# A minibinder against a DUF6702 family protein from Ekhidna sp.

Target sequence: MRKLISILLLSSFYFGFGHDIKMAMFEIYEGKSGLEMTVTVDKEDFYSALSEEFPTKIQEHEIRDLAFEYLESRVSIKVNGACTSFSIHEIESGDLNIHLKGSLNLEVDNVQKVTISNTCMIDLFEDHDNIVKLRLNDRNRSFRMHRNRTSTEAIY

Starting binder, 90 residues: SDLDNFEFEDPDISPDDVKDVSEAEKLAEFTMPDPDNPNGKVKVKVERVKSAKSGKEFIRVIIDGDDTELEPFKDLKQAAAFLKFWASRQ

Predicted complex (target, then binder):
């Protein structure tokens, strides 16, 4: 029974992939020179969101800048109570996902509190989840955000 | 909008509801690559739980080395989608 359920769960990674999984992951972690952020989103869903937000035909070279504009309007980050902007440096397109790599524009000695507001794609897809993973102060903390929980706070 | 009356789904599940369960059934336990350490592994446990406080049944995912503040999932499909995205970094 348990081995069969484990096999079914692992198989679901492969077969459930095309069954309207509405999920994104936002990671904030300590890098070499400050706080870094990565965003993983479904390619088709994210391009749909960009197309709804920016109705003019989108050229390939515009995608990173438009992705930043879209995320800036949907994601708000505070560190130690101070609003913090972010930048997107790189976009990588995989088979089914897009990976956005960026950094938070702050210099902080000691992270005591992180507040995140995240409404990415919930206006387009009602059942969309935004997973926020914080890898800070030697702790991994994960939060599931969605249309009924668009803000969270992590205290250290 | 009026999210309080007809969108009151799992926002009422508290950490105390998850701590105080009347039933817990392990559905799966396995290891997978650690997305934060390419040569490492993490243990994942998936449980069906029933809250002693509310009687609601949910799926709980426990990952070693992660302080999980995740809301319980409503079904295995949602838990699998989470694990896929959680592990998708390479």
């Amino acid at each position: 029974m348990r081995k069969l359920i484990s096999i079914l769960l692992l198989s679901s990674f492969y077969f459930g992939f095309g069954h309207d999984i509405k999920m994104a992951m936002f990671e904030i972690y300590e890098g070499k020179s400050g706080l870094e952020m990565t965003v993983t989103v479904d390619k088709e869903d994210f391009y749909s969101a960009l197309s709804e937000e920016f109705p003019t035909k989108i050229q390939e070279h515009e995608i990173r800048d438009l992705a930043f504009e879209y995320l800036e309007s949907r994601v708000s980050i505070k560190v130690n109570g101070a609003c913090t902007s972010f930048s997107i440096h790189e976009i990588e397109s995989g088979d089914l996902n897009i990976h956005l790599k960026g950094s938070l524009n702050l210099e902080v000695d000691n992270v005591q509190k992180v507040t995140i507001s995240n409404t990415c794609m919930i206006d387009l897809f009602e059942d969309h989840d935004n997973i926020v993973k914080l890898r800070l102060n030697d702790r991994n903390r994960s939060f599931r955000m969605h249309r009924n929980r668009t803000s969270t706070e992590a205290i250290y | 909008s009026d999210l309080d009356n007809f969108e009151f789904e799992d926002p009422d599940i508290s950490p105390d509801d998850v701590k105080d369960v009347s039933e817990a059934e392990k559905l799966a336990e396995f290891t997978m690559p650690d997305p934060d350490n390419p040569n490492g592994k993490v243990k994942v446990k998936v449980e069906r739980v029933k809250s002693a406080k509310s009687g609601k049944e949910f799926i709980r995912v426990i990952i070693d080395g992660d302080d999980t503040e995740l809301e319980p999932f409503k079904d295995l499909k949602q838990a699998a989608a989470f694990l896929k995205f959680w592990a998708s970094r390479q």

In the starting model, the site had three parts. The target's N-terminal helix offered L9, L10 and F13 to hydrophobic binder side chains. A nonpolar patch of target I21, M23, M25 and I131 met the binder's second helix. An arginine-rich target stretch, R139 to R144, ran alongside the binder's fifth strand and the acidic loop before it.

All structures and effects on binding here were computed from a model's assessment of the interface, and none was measured. Each candidate was made from, and compared with, the best design so far, called the template.

## The fifth strand and second helix

The first candidate combined L to S at position 70 with L to E at position 83. Against the template, the predicted advantage in binding went to the template. Binder L70 had rested against target S142, F143 and R144, and L83, in the second helix, against target F13. The variant could not be placed reliably. Both edits traded a hydrocarbon contact for a polar group, and either could have been responsible.

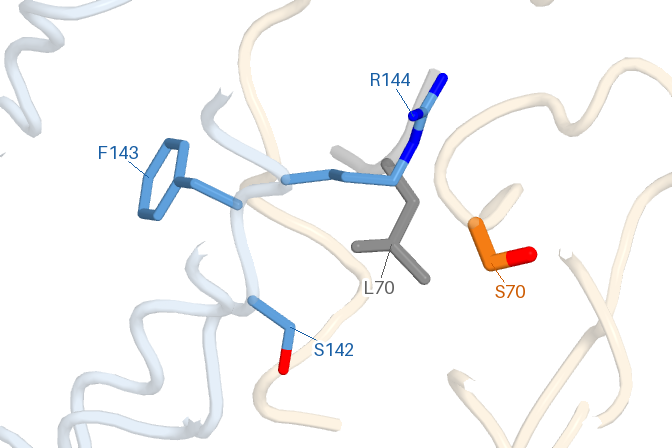
L to S at position 70, laid onto the earlier pose near target S142, F143 and R144, with the old side chain gray, the new one orange and target residues blue. Here and below, any dashes link polar atoms that lie close in one sampled model; only those that persist from model to model count as bonds in the text.

V to L at position 46, T to Y at position 68 and F to W at position 85 together appeared to impair predicted binding. Binder V46, in the third strand, had touched target L9, T68 had grazed S142, and F85 had lain over I21, M23 and T40. No dependable pose emerged. All three replacements were larger, so crowding was a plausible cause.

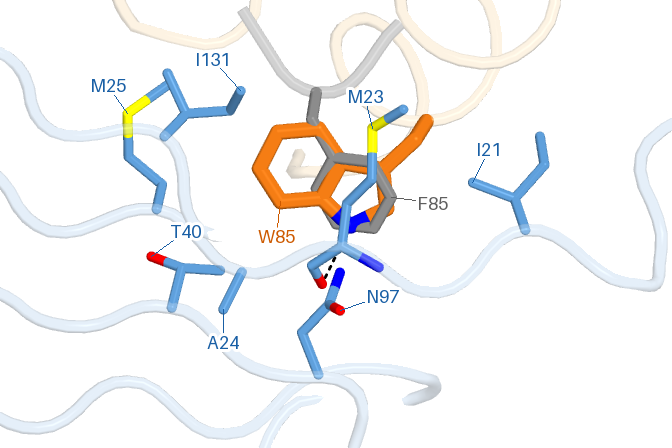
F to W at position 85, near target I21, M23, M25 and T40.

After D to F at position 66 and F to H at position 82, the modelled interface was plausibly less stable. Binder D66, in a loop, had contacted target N140 and hydrogen-bonded to S142, while F82 had sat against M23 and I131. The variant's placement was uncertain. Phenylalanine could not supply that hydrogen bond, and histidine was a more polar partner for a greasy patch, so either edit may have mattered.

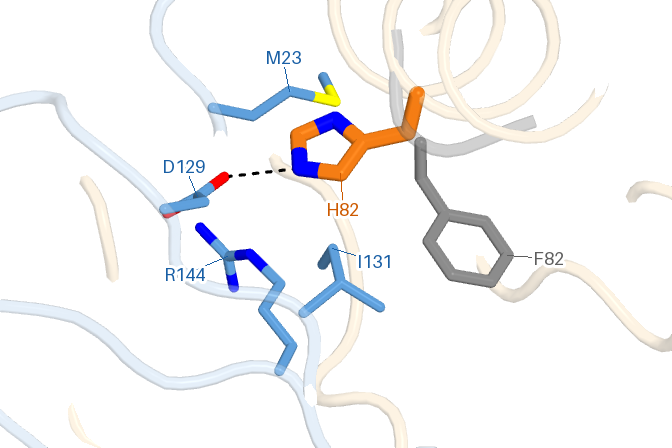
F to H at position 82, near target M23, D129, I131 and R144.

## The amino terminus and the strands

D to S at position 4, set against the template, was a tie in predicted binding. Neither side chain made a lasting contact from this binder loop, and the template was retained.

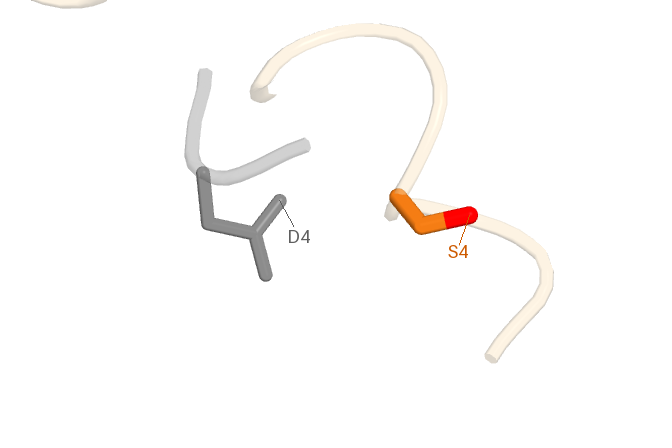
D to S at position 4, with the old binder laid onto the new pose and no target residue close enough to draw.

F to Y at position 30, E to D at position 69 and E to S at position 71 appeared to leave predicted binding unchanged. Binder Y30, in the second strand, lost the contact F30 had made with target L10. Binder E69 had formed a salt bridge with target R141 and a backbone pairing with S142, whereas D69 engaged R149. Binder E71 had bonded to target R144 and H146, while S71 only brushed R149. Other contacts with the target helix faded, and binder D66 gained backbone partners in target R141 and S142. So much rearrangement at no apparent cost suggested that these contacts were replaceable. The template stayed.

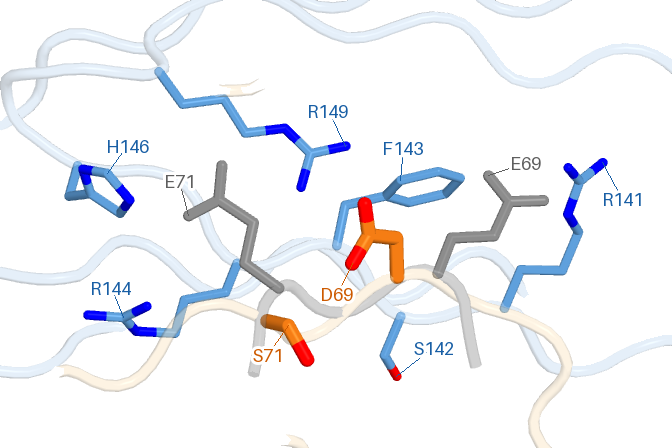
E to D at position 69 and E to S at position 71, near target R141 to R144, H146 and R149.

The interface after E to Y at position 71 was plausibly far more stable in the prediction, and this candidate became the template. The tyrosine gave up the glutamate's bonds to target R144 and H146 and hydrogen-bonded to K133, and the pose shifted. Binder L70 left target S142, and D36 lost its salt bridge with K133. The binder's amino-terminal segment moved in: N5 paired with the backbone of target N140, F6 leaned on that residue, and E7 formed a salt bridge with R139. The gain probably owed more to this new arrangement than to the tyrosine's own bond.

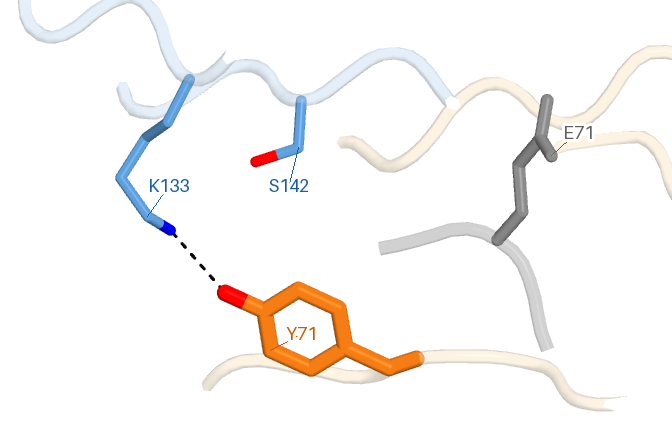
E to Y at position 71, with the old binder laid onto the new pose, near target K133 and S142.

## The target helix and its surroundings

With L to R at position 27, A to L at position 28 and K to R at position 77, the template held a large advantage in predicted binding. Binder L27 and A28, in the second strand, had fitted against target I5, S6 and L9, and K77, in the second helix, had formed a salt bridge with D20. The model found no convincing placement. Charge and bulk against the target helix were likelier culprits than the conservative edit at 77, though none was tested alone.

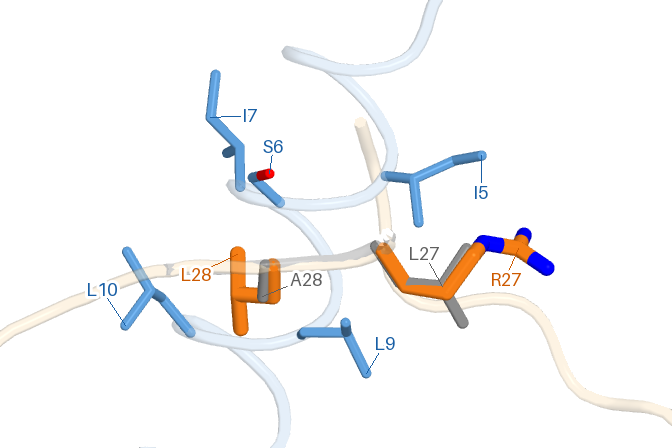
L to R at position 27 and A to L at position 28, laid onto the earlier pose near target I5, S6, L9 and L10.

D to K at position 10, L to F at position 27 and K to P at position 84 appeared to impair predicted binding severely, leaving no trustworthy pose. Binder D10, in the loop after the first strand, had formed a salt bridge with target R144, which lysine would tend to repel. Binder L27 had touched target I5, and K84 had touched L96. Phenylalanine added bulk, and proline could have disrupted the second helix, so the blame could not be assigned.

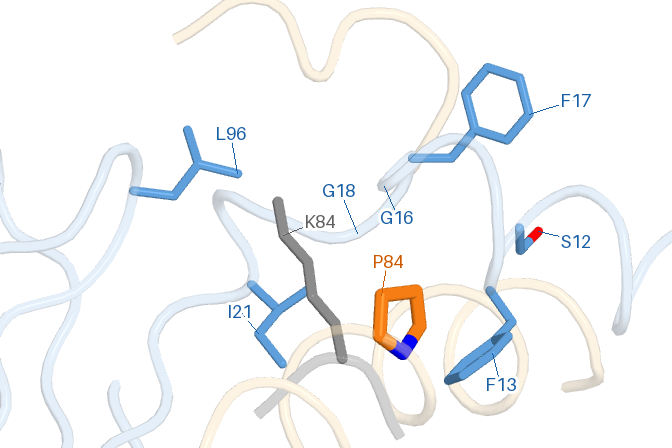
K to P at position 84, near target F13, F17, I21 and L96.

After F to Y at position 6, D to R at position 10 and P to K at position 72, the computed interface was plausibly much less stable. Binder F6 had lain against target N140, while both D10 and the backbone of P72, in the fifth strand, had bonded to R144. Again the pose was unresolved. Adding positive charges near that arginine was a reasonable suspect, consistent with the earlier lysine at position 10.

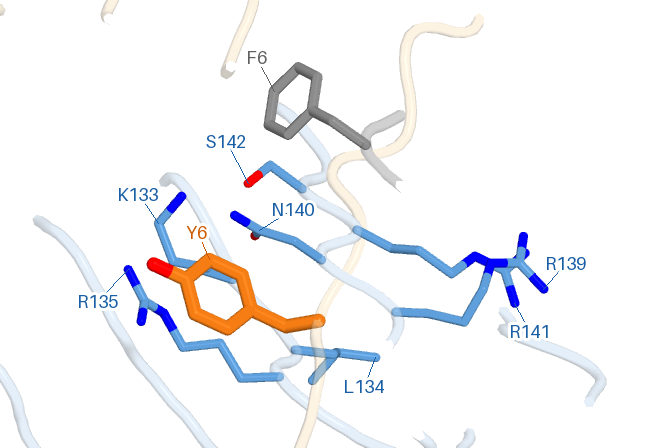
F to Y at position 6, laid onto the earlier pose near target R135, R139, N140 and R141.

A to Q at position 80 with K to R at position 84 tied with the template in predicted binding. In the second helix, binder position 80 switched its contact from target F17 to L9, and position 84 from L96 to F13. Binder F85 picked up target A24, while K77 lost its salt bridge with D20. The exchanges apparently balanced, and the template was kept.

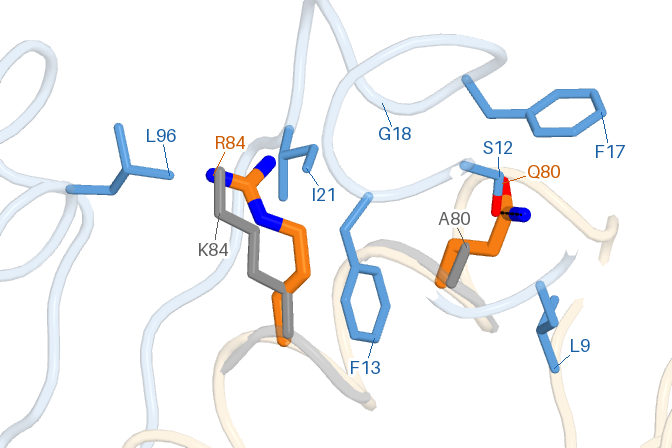
A to Q at position 80 and K to R at position 84, near target L9, F13, F17 and L96.

## The first strand and second helix

E to L at position 7 appeared to impair predicted binding greatly. Binder E7 had formed salt bridges with target R139 and R141 and paired with the backbone of N140 and S142. Leucine merely rested against R141 and F143. Binder N5 and F6 also let go of target N140, and E9 lost its backbone bond to R144, losses that a few new contacts elsewhere did not offset. The glutamate's charge probably helped hold the first strand in register.

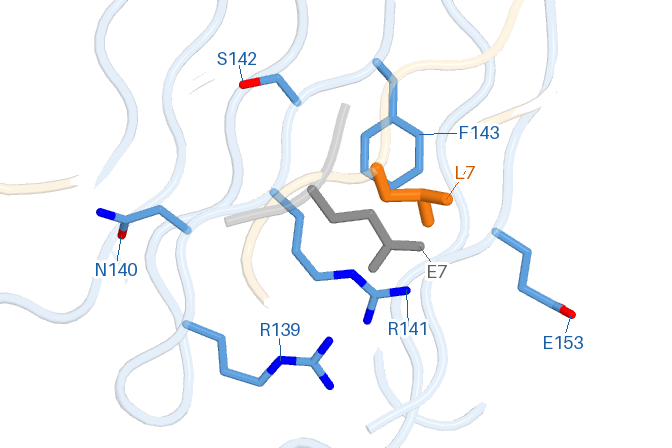
E to L at position 7, near target R139 to F143.

The predicted interface after E to D at position 9, A to Q at position 80 and K to R at position 84 was plausibly more stable, and all three edits were carried forward. Binder D9 did what E9 had done, pairing with the backbone of target S142 and R144, touching F143 and forming a salt bridge with R149. Binder Q80 now met target F13, and R84 stayed against L96 while adding a salt bridge with D42 and a hydrogen bond to N97. Binder F8 also reached target I131, though D36 and E69 lost salt bridges with R135. Since the two helix edits alone had tied, D9 made the difference in this background, but its own contacts did not explain why.

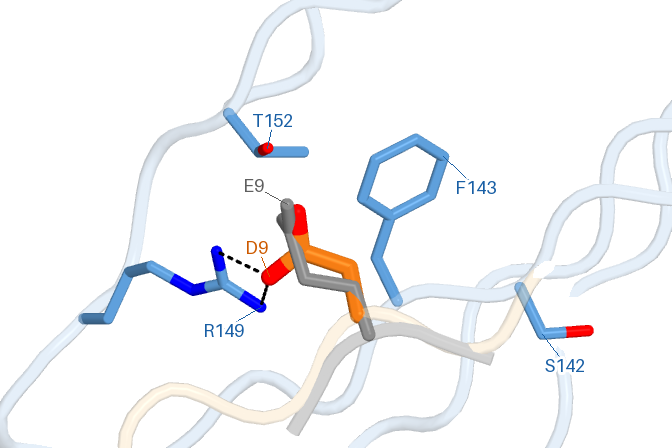
E to D at position 9, near target S142, F143 and R149.

Against the template, V to A at position 42 with F to L at position 85 had the advantage in predicted binding, and this variant took over. Binder position 42, in the third strand, made no persistent contact either way. Binder L85 kept the phenylalanine's contacts with target M23, A24, T40 and V41 but dropped D42 and N97. Elsewhere, binder F82 gained target I131, M32 gained Y14, and D12 hydrogen-bonded to H146. A smaller side chain at 85 may have let the helix settle, although the two edits were never separated.

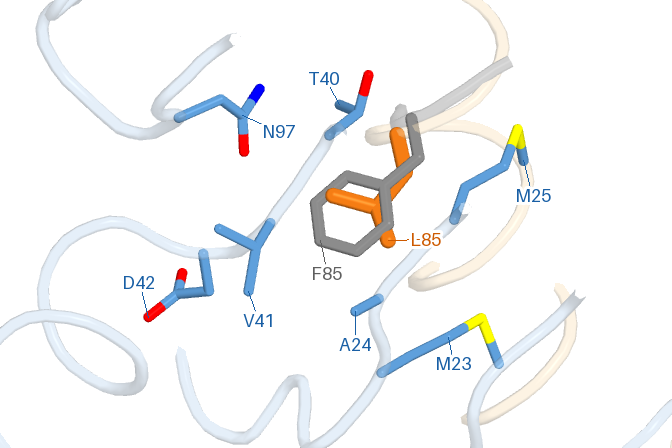
F to L at position 85, near target M23, A24, T40 and V41.

D to G at position 9 with D to T at position 12 appeared to impair predicted binding sharply. Binder G9 lost the backbone pairing and the salt bridge with target R149, and only skimmed R144. T12, in the following loop, lost the bond to target H146. Binder N5, F6 and E7 also lost contacts with target N140, while Y71 moved onto S142. Flexible, uncharged glycine may have loosened the strand, with the edit at 12 possibly contributing.

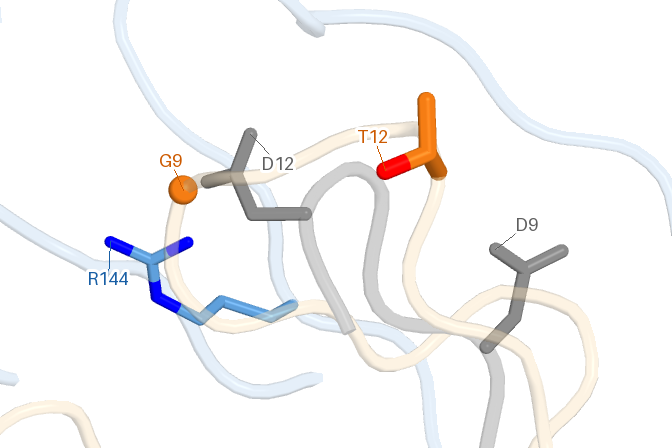
D to G at position 9 and D to T at position 12, with the old binder laid onto the new pose, near target R144.

After D to I at position 9 and M to L at position 32, the modelled interface was plausibly less stable. Isoleucine, which suits strands, preserved the backbone pairing but could not form the salt bridge with target R149. Binder L32, in the second strand, lost methionine's contact with target Y14, and D12 released H146. The surviving pairing may explain why the loss was milder than in the glycine candidate.

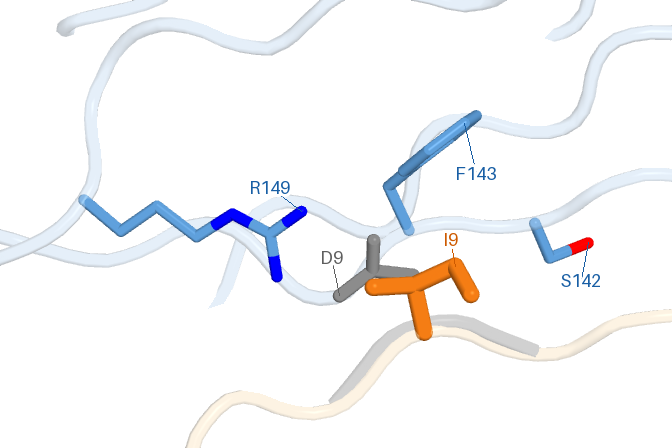
D to I at position 9, near target S142, F143 and R149.

## The loop at 39 and the helix contacts

N to G at position 39 tied with the template in predicted binding and was not kept. This binder loop position stayed clear of the target. Binder M32 moved from target Y14 to F13, and V46 and Q80 moved from F13 to L9, suggesting some play along the target helix.

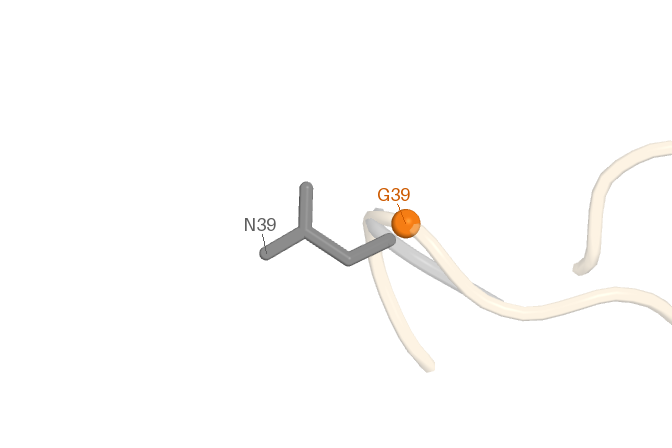
N to G at position 39, with no target residue close enough to draw.

N to G at position 39 with Q to A at position 80 appeared to have no effect on predicted binding, so the template stood. Position 39 again made no lasting contact. Binder Q80 had hydrogen-bonded to target S12 and touched F13, whereas alanine lay only lightly against L9 and S12. Since the loop edit alone had also tied, the glutamine seemed dispensable.

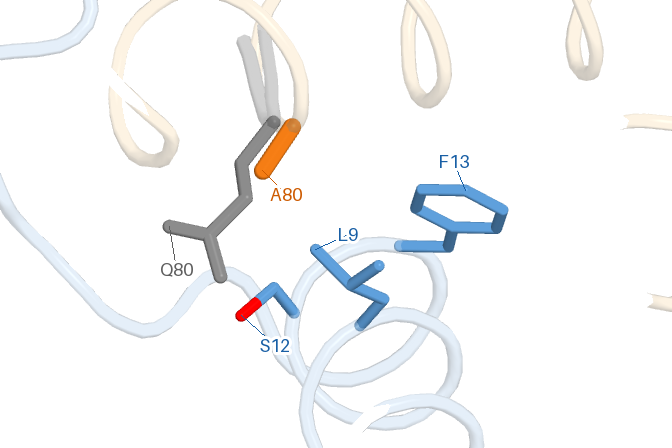
Q to A at position 80, near target L9, S12 and F13.

## The resulting interface

The best design carried D9, A42, Y71, Q80, R84 and L85. It had a confidently modelled interface and was predicted to bind far better than the start.

Final sequence: SDLDNFEFDDPDISPDDVKDVSEAEKLAEFTMPDPDNPNGKAKVKVERVKSAKSGKEFIRVIIDGDDTELYPFKDLKQAQAFLRLWASRQ

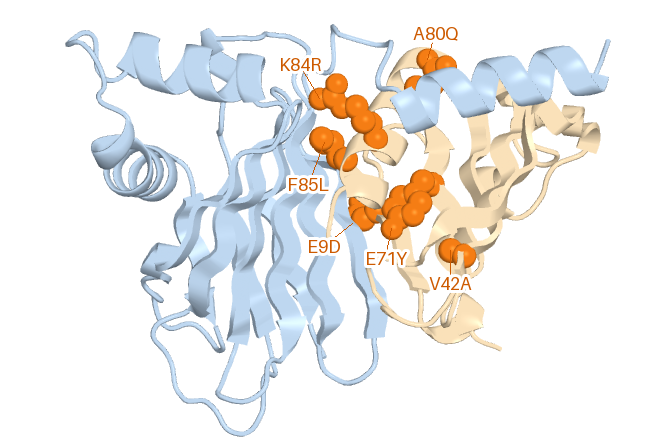
The whole final complex, with the target pale blue, the binder pale orange and side chains that differ from the start as orange spheres.

The predictions favored, above all, binder residues 5 to 9 pairing with the backbone of target N140 to R144, an arrangement that arrived with tyrosine at binder position 71. They favored acidic side chains along this stretch: E7 for target R141, D9 for R149 and D10 for R144. Leucine at 7 was disfavored on its own. Glycine or isoleucine at 9 and positive charge at 10 also looked best avoided, though those edits came with others.

In the second helix, the preferred design placed hydrophobic F82, L85 and W86 over the target patch around M23 and M25, with R84 reaching target D42 and N97. Binder A28, F30, M32, V46 and L83 gave nonpolar cover to the target helix. Combinations that brought extra bulk to 27, 28 or 85, more polar side chains to 82 or 83, or proline to 84 fared poorly. Binder positions 4, 39 and 80 tolerated the edits tried with little predicted effect.